User: My target is BHV28_11130, a UPF0235 protein from Tokpelaia, and my design is an 82-residue minibinder.

Target: MFYREEKDGLTLFVRLTPKAAKDTIVGVEETGDGKSHLSVRIRAVPEDGKANKALIKFLAKEMKIPASAFQLAAGATARLKQLHISGHAGEIAQRFADKLK

Starting binder: ENYLRAIRFTYTFKGKEYTVSINADGEDSFTVLAARDNDFALAMYKKGKKPKADYDSEELKEVLEAIKPIVEKLIKIMKLFQ

Predicted starting complex, target first:
Amino acid sequence: MFYREEKDGLTLFVRLTPKAAKDTIVGVEETGDGKSHLSVRIRAVPEDGKANKALIKFLAKEMKIPASAFQLAAGATARLKQLHISGHAGEIAQRFADKLK
Amino acid sequence: ENYLRAIRFTYTFKGKEYTVSINADGEDSFTVLAARDNDFALAMYKKGKKPKADYDSEELKEVLEAIKPIVEKLIKIMKLFQ
């Protein structure tokens, strides 16, 4: 599963592709570590945290979740990232599921 | 083993409230996010390196600068629990 429910929110596993032509959620894909990740493409360049900030801004807008609920929990300099999203885990998971229909 | 990997607090700057979060991301690497509504700034702290930051506004840059002493103190505390 591309996410893990936590007591205080949800951990999202993301594979980020920077310098893309358009900001978009591609879908769910399995990576080389055998885990599933949400594949996201972002126009921003990877330098100086720009792609990380753009990723959060894009997902916050798409899920209608405040950017202040997001934390970059792991992978600041890697393409495989973990985001923590504070809130009701089941509701957050449903928002991602609805976007993937 | 991963007891204190994140700290989150609110910070008031010029009458506005910002949410600040600090996350541990590997060895001596920390990510700081300061946000209000949908505007935010992100700074990356790494041992022996000048913090690199990106921000949506000049005010968020000022917030990052204002919280820097607090952030540095909290990072020291977080390192004690890694």
């Amino acid at each position: 599963m591309f996410y893990r429910e936590e007591k205080d929110g949800l951990t999202l596993f993301v594979r980020l592709t920077p310098k893309a032509a358009k900001d978009t959620i591609v879908g769910v894909e399995e990576t080389g570590d055998g885990k599933s990740h949400l594949s996201v493409r972002i126009r921003a360049v990877p330098e100086d945290g720009k792609a990380n900030k753009a990723l959060i801004k894009f997902l916050a807008k798409e899920m209608k979740i405040p950017a202040s609920a997001f934390q970059l929990a792991a992978g600041a300099t890697a393409r495989l990232k973990q985001l923590h999203i504070s809130g009701h885990a089941g509701e957050i998971a449903q928002r991602f599921a609805d976007k993937l229909k | 083993e991963n007891y204190l990997r994140a700290i989150r607090f609110t910070y008031t700057f010029k009458g506005k409230e910002y949410t600040v979060s600090i996350n541990a991301d590997g060895e001596d690497s920390f990510t700081v996010l300061a946000a209000r509504d949908n505007d935010f700034a992100l700074a990356m702290y790494k041992k022996g390196k000048k913090p690199k930051a990106d921000y949506d506004s000049e005010e968020l840059k000022e917030v990052l600068e204002a919280i820097k002493p607090i952030v540095e103190k909290l990072i020291k505390i977080m390192k004690l629990f890694q």

Where is the site?

Advisor: It spans the target's helix at D48 to K57, a helical turn at A67 and S68, and the strand from F70 to A74 with its following loop. Every structure and binding outcome here is predicted, not measured.

User: The first candidate is D54E. In the binder's fifth strand, D54 forms a salt bridge with target K53. Is this variant a poorer binder than the starting design?

Advisor: No, it is predicted to be far better, and becomes the parent sequence. E54 lies against target G49, K50 and K53, and now pairs with K50. The extra methylene probably lets the acid reach further along this lysine-rich helix.

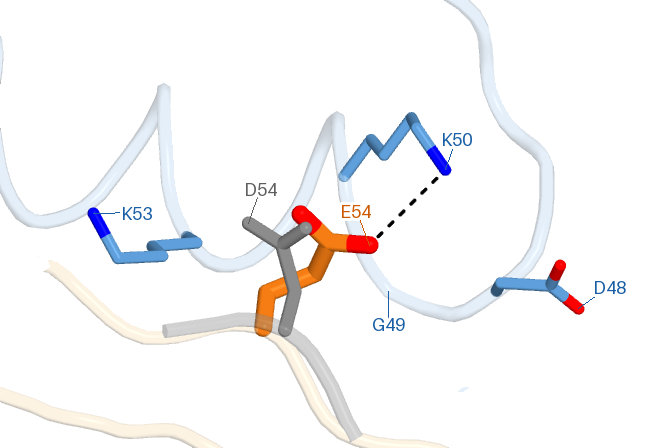
D54E near target G49, K50 and K53, with the old side chain gray, the new one orange and the target blue. Here and below, any dashes link polar atoms that lie close in one sampled model; the text goes by what most predictions agree on, which may be fewer bonds.

User: Second-strand N23 hydrogen-bonds to target Q71 and contacts L72 and A73, while loop residue N38 bonds to target A67's backbone. Does N23Q+N38L weaken binding?

Advisor: Yes, predicted binding is far weaker. No reliable placement emerges, so neither change can be singled out.

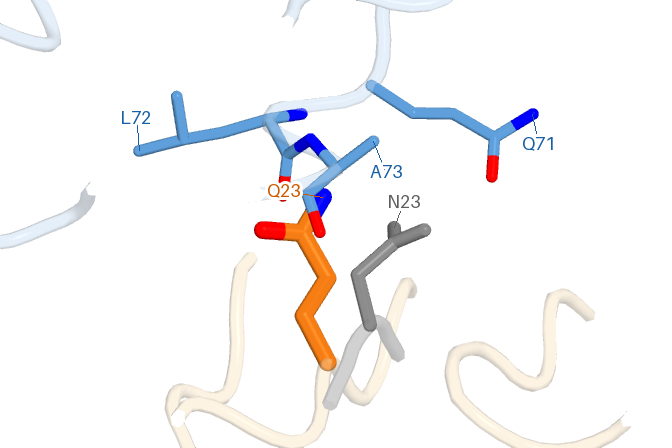
N23Q, overlaid on the parent's pose, beside target Q71, L72 and A73.

User: R8, in the first strand, hydrogen-bonds to target S86 and the backbone of S68. Does R8T improve binding, or is it a liability?

Advisor: It's a large predicted liability. T8 bonds to target Q71 instead, and binder N38 loses its bond to A67. Threonine seems too short to replace arginine.

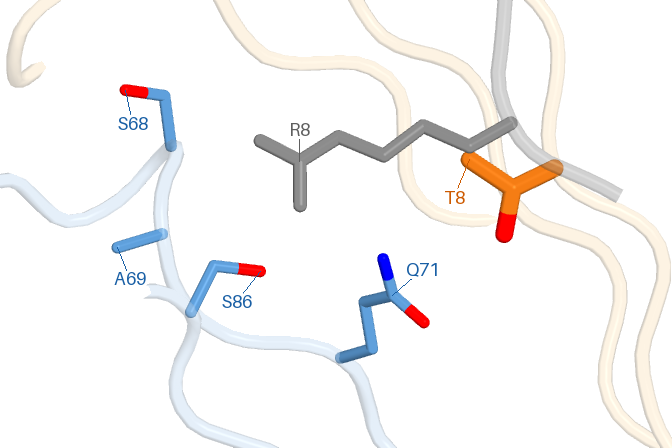
R8T with target S68, Q71 and S86.

User: Next is N23D+L33F. N23 meets target Q71 to A73, and third-strand L33 grazes target I56, A67 and F70. Is this a poorer binder?

Advisor: Yes, far poorer in the prediction, with no dependable docking. The new charge, the bulky ring or both could be responsible.

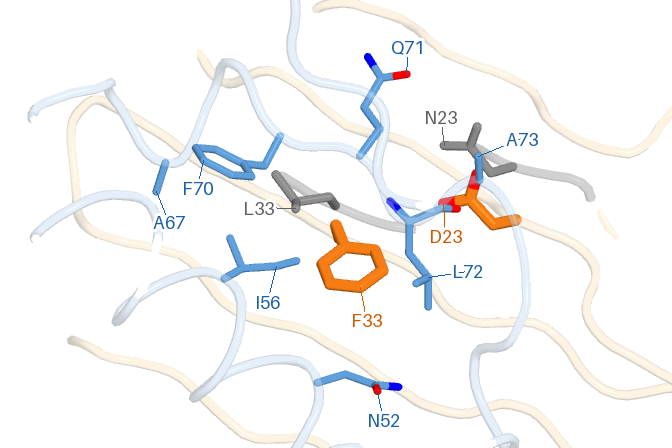
N23D+L33F with target I56, A67 and F70 to A73.

User: Third-strand T31 rests against target L72 and hydrogen-bonds to its backbone. Would T31V make binding weaker?

Advisor: Not weaker, just about equivalent as modelled, so the parent sequence stays. Similarly shaped valine keeps the L72 contact, suggesting that the hydroxyl is dispensable.

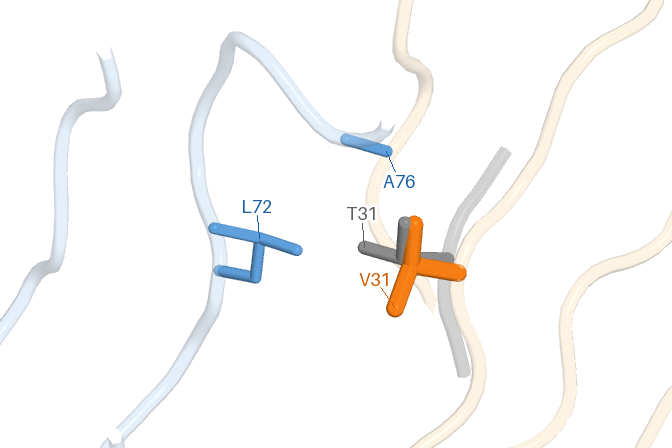
T31V beside target L72 and A76.

User: Does N38D, at the loop residue bonded to target A67's backbone, help or hurt?

Advisor: Neither; it's predicted to be neutral and isn't kept. D38 only brushes target P66 and A67, so that bond appears to matter little.

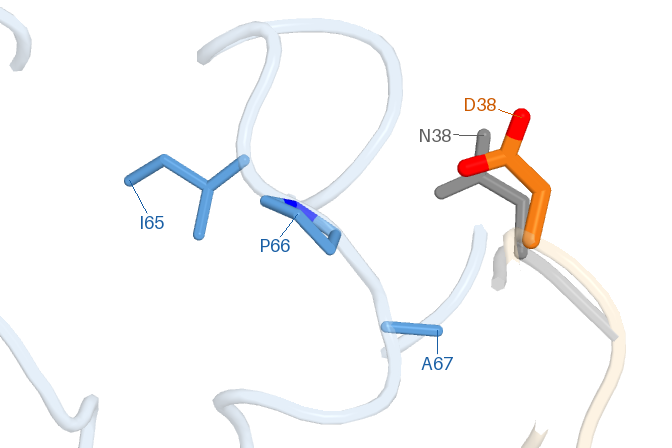
N38D near target I65, P66 and A67.

User: Back at R8, with its bonds to target S68 and S86, is R8S a poorer binder?

Advisor: Yes, it is expected to be far poorer. S8 loses both bonds and scarcely reaches target Q71. As with threonine, a short hydroxyl side chain apparently cannot supply arginine's reach and hydrogen-bond donors.

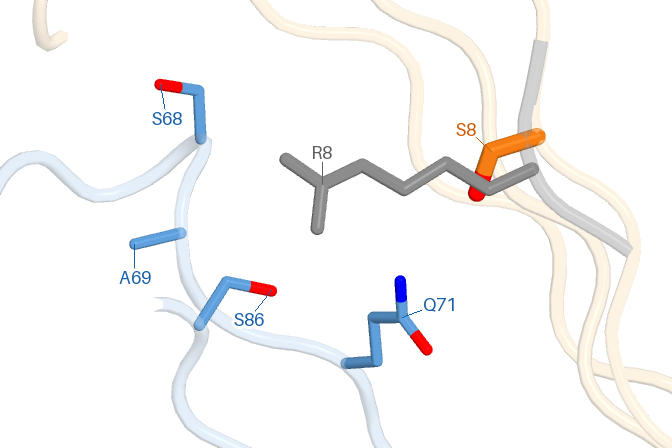
R8S with target S68, Q71 and S86.

User: A35, in the third strand, sits against target S68. Can you tell me whether A35S weakens binding?

Advisor: Yes, the computed binding is much weaker. S35 still meets S68, but binder N23 and N38 lose their bonds to Q71 and A67. The added hydroxyl may disturb a close fit.

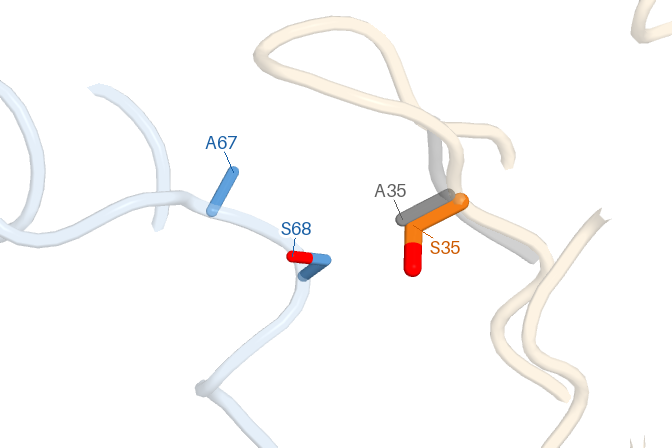
A35S beside target A67 and S68.

User: Second-strand S21 contacts target Q71, and N38 bonds to target A67. Is S21N+N38D an improvement or a liability?

Advisor: It improves predicted binding and becomes the parent sequence. N21 keeps the Q71 contact and hydrogen-bonds to the backbone of target S68 and F70, while D38 has no persistent partner. Nearby contacts shift, with binder N23 trading its Q71 bond for one to L72's backbone. Since N38D alone is neutral, the gain probably comes from the longer amide at 21.

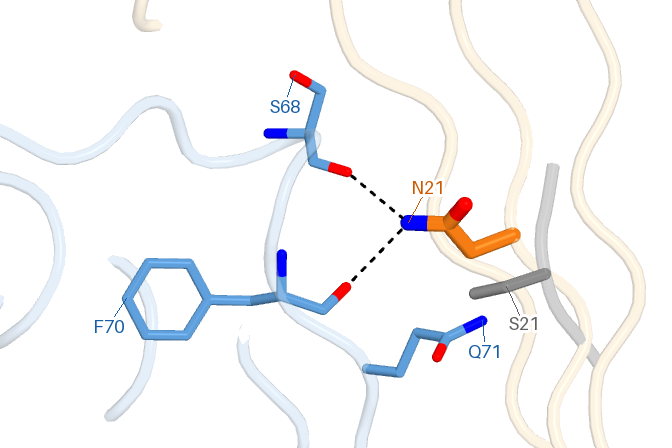
S21N with target S68, F70 and Q71.

User: Fourth-strand L42 lies against target N52 and K53, and loop residue D56 forms salt bridges with target K53 and K57. Is L42F+D56E a poorer binder?

Advisor: Yes, far poorer by prediction, and its position on the target is uncertain. Both side chains grow, which might crowd the helix, but their effects can't be separated.

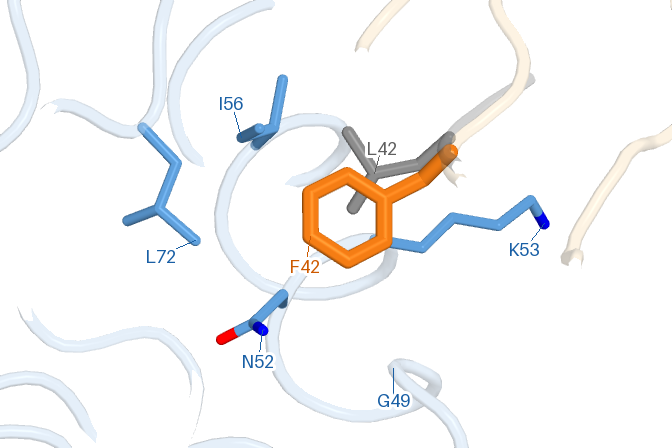
L42F near target N52, K53, I56 and L72.

User: E54 contacts target G49, K50 and K53, pairing with K50 but lying near the like-charged E47. Does E54D weaken binding?

Advisor: Yes, modelled binding falls sharply. D54 touches only K53, and binder N21 loses its bond to F70. Glutamate's reach to K50 seems to outweigh any repulsion from E47.

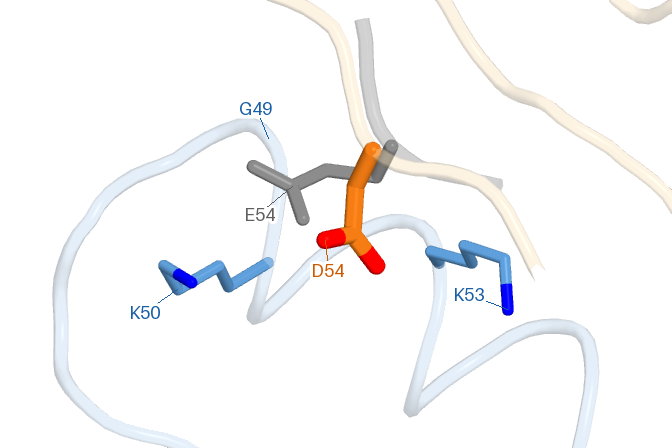
E54D beside target G49, K50 and K53.

User: Fifth-strand Y55 makes only glancing contact with target K53. Does Y55D help, or is it a liability?

Advisor: It's a major liability in the prediction. D55 still just skims K53, while binder R8 loses its bond to S68, and N21 and L33 lose hold of F70. The local contacts don't explain this; perhaps tyrosine supports the binder's own fold.

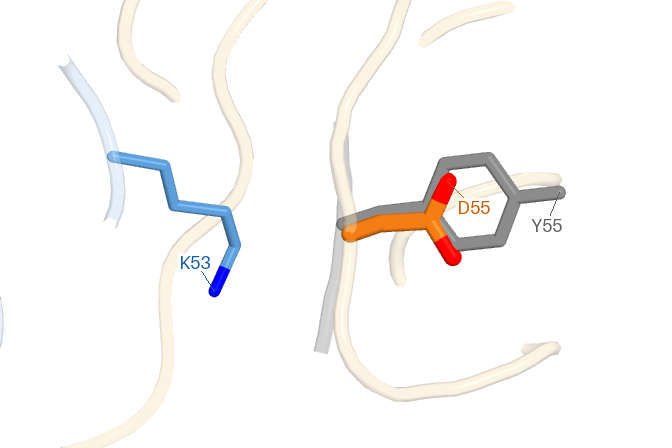
Y55D beside target K53.

User: L33 now nestles against target I56 and F70. Is L33M a poorer binder than the parent sequence?

Advisor: No, it is predicted to be better, and is carried forward. M33 touches the same residues, and its flexible, unbranched chain may fit this hydrophobic patch more comfortably. Binder N23 and D25 regain contacts with target Q71, A74 and G75, although several with S68 disappear.

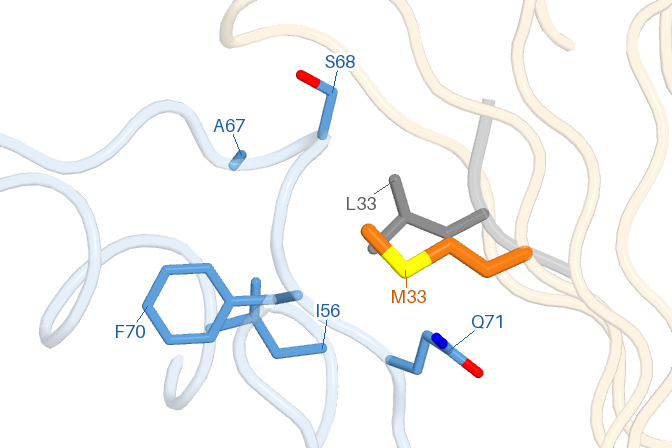
L33M with target I56, A67 and F70.

User: L60, in the binder's helix, has no lasting target contact. Would L60I weaken binding?

Advisor: Not weaker, just equivalent as computed, and it isn't adopted. I60 also stays off the interface, which likely explains the tolerance, though binder D38 loses a backbone bond to target K57.

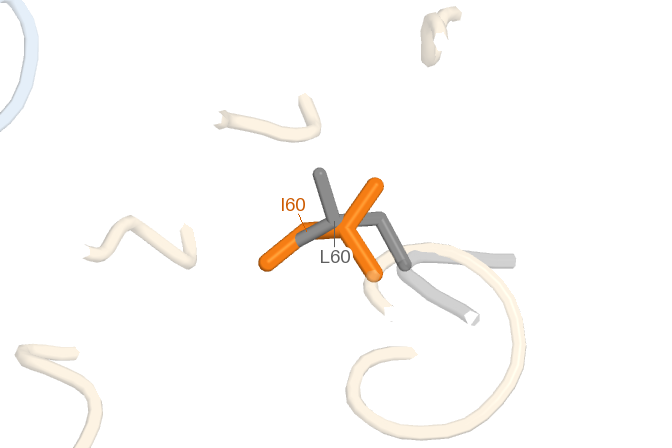
L60I, with no target residue close enough to draw.

User: L42 contacts target N52 and K53, and Y55 grazes K53. Does L42Q+Y55E improve binding or harm it?

Advisor: It greatly harms predicted binding, leaving no trustworthy arrangement. Both changes make a largely hydrophobic residue polar, and Y55E echoes Y55D, but neither is isolated.

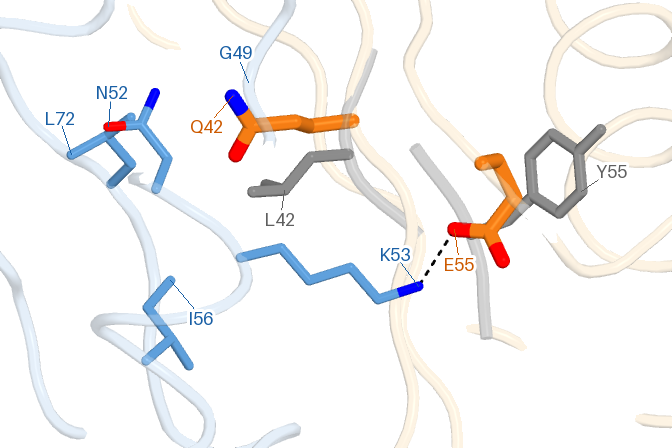
L42Q+Y55E near target N52, K53, I56 and L72.

User: Second-strand T19 currently has no stable target contact, and T31 rests on target L72. Is T19I+T31V a poorer binder?

Advisor: No, it is a better binder in the prediction, and is kept. I19 lightly touches target S68, and V31 stays on L72. T31V alone is neutral in an earlier parent, which hints at T19I or the combination, but so faint a contact explains little.

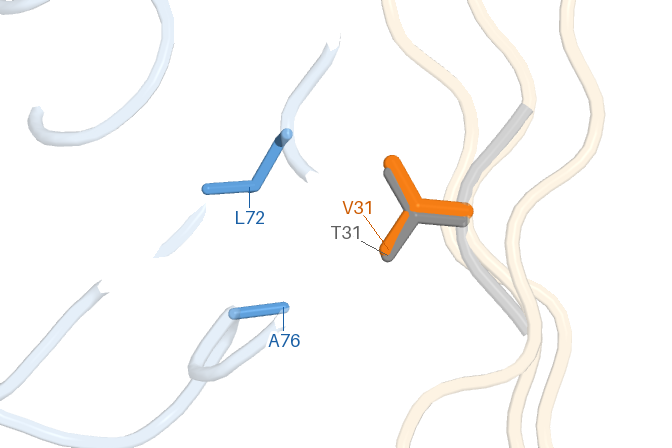
T31V beside target L72 and A76.

User: Which design is best overall?

Advisor: That last candidate, carrying T19I+S21N+T31V+L33M+N38D+D54E. Its predicted binding is far better than the starting design's, and its interface is modelled with confidence.

Final binder: ENYLRAIRFTYTFKGKEYIVNINADGEDSFVVMAARDDDFALAMYKKGKKPKAEYDSEELKEVLEAIKPIVEKLIKIMKLFQ

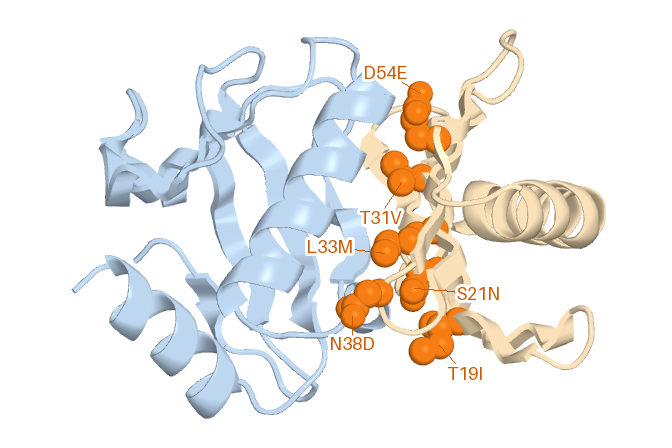
The final complex, with the target pale blue, the binder pale orange and the changed side chains as orange spheres.

User: What does this target want from a binder?

Advisor: The predictions favor acids facing its lysines: glutamate at binder position 54 to reach K50, with D56 and D39 pairing with K53 or K57. Beside them they favor hydrophobic side chains, with M33 against target I56 and F70, and F40 and L42 along the helix. Valine or threonine at 31 covers target L72.

Along the target's strand and loop they favor polar partners: binder R8 for S86, N21 and N23 around Q71, and D25 for the backbone of G75 and A76. F40, D25 and D39 are never varied, so their importance rests on contacts alone.

They disfavor shortening binder R8 or E54, adding a hydroxyl at A35, and replacing Y55 with an acid. Changes at binder N23, L42 and D56 also call for caution, although these fare badly only in pairs and their individual costs are unknown.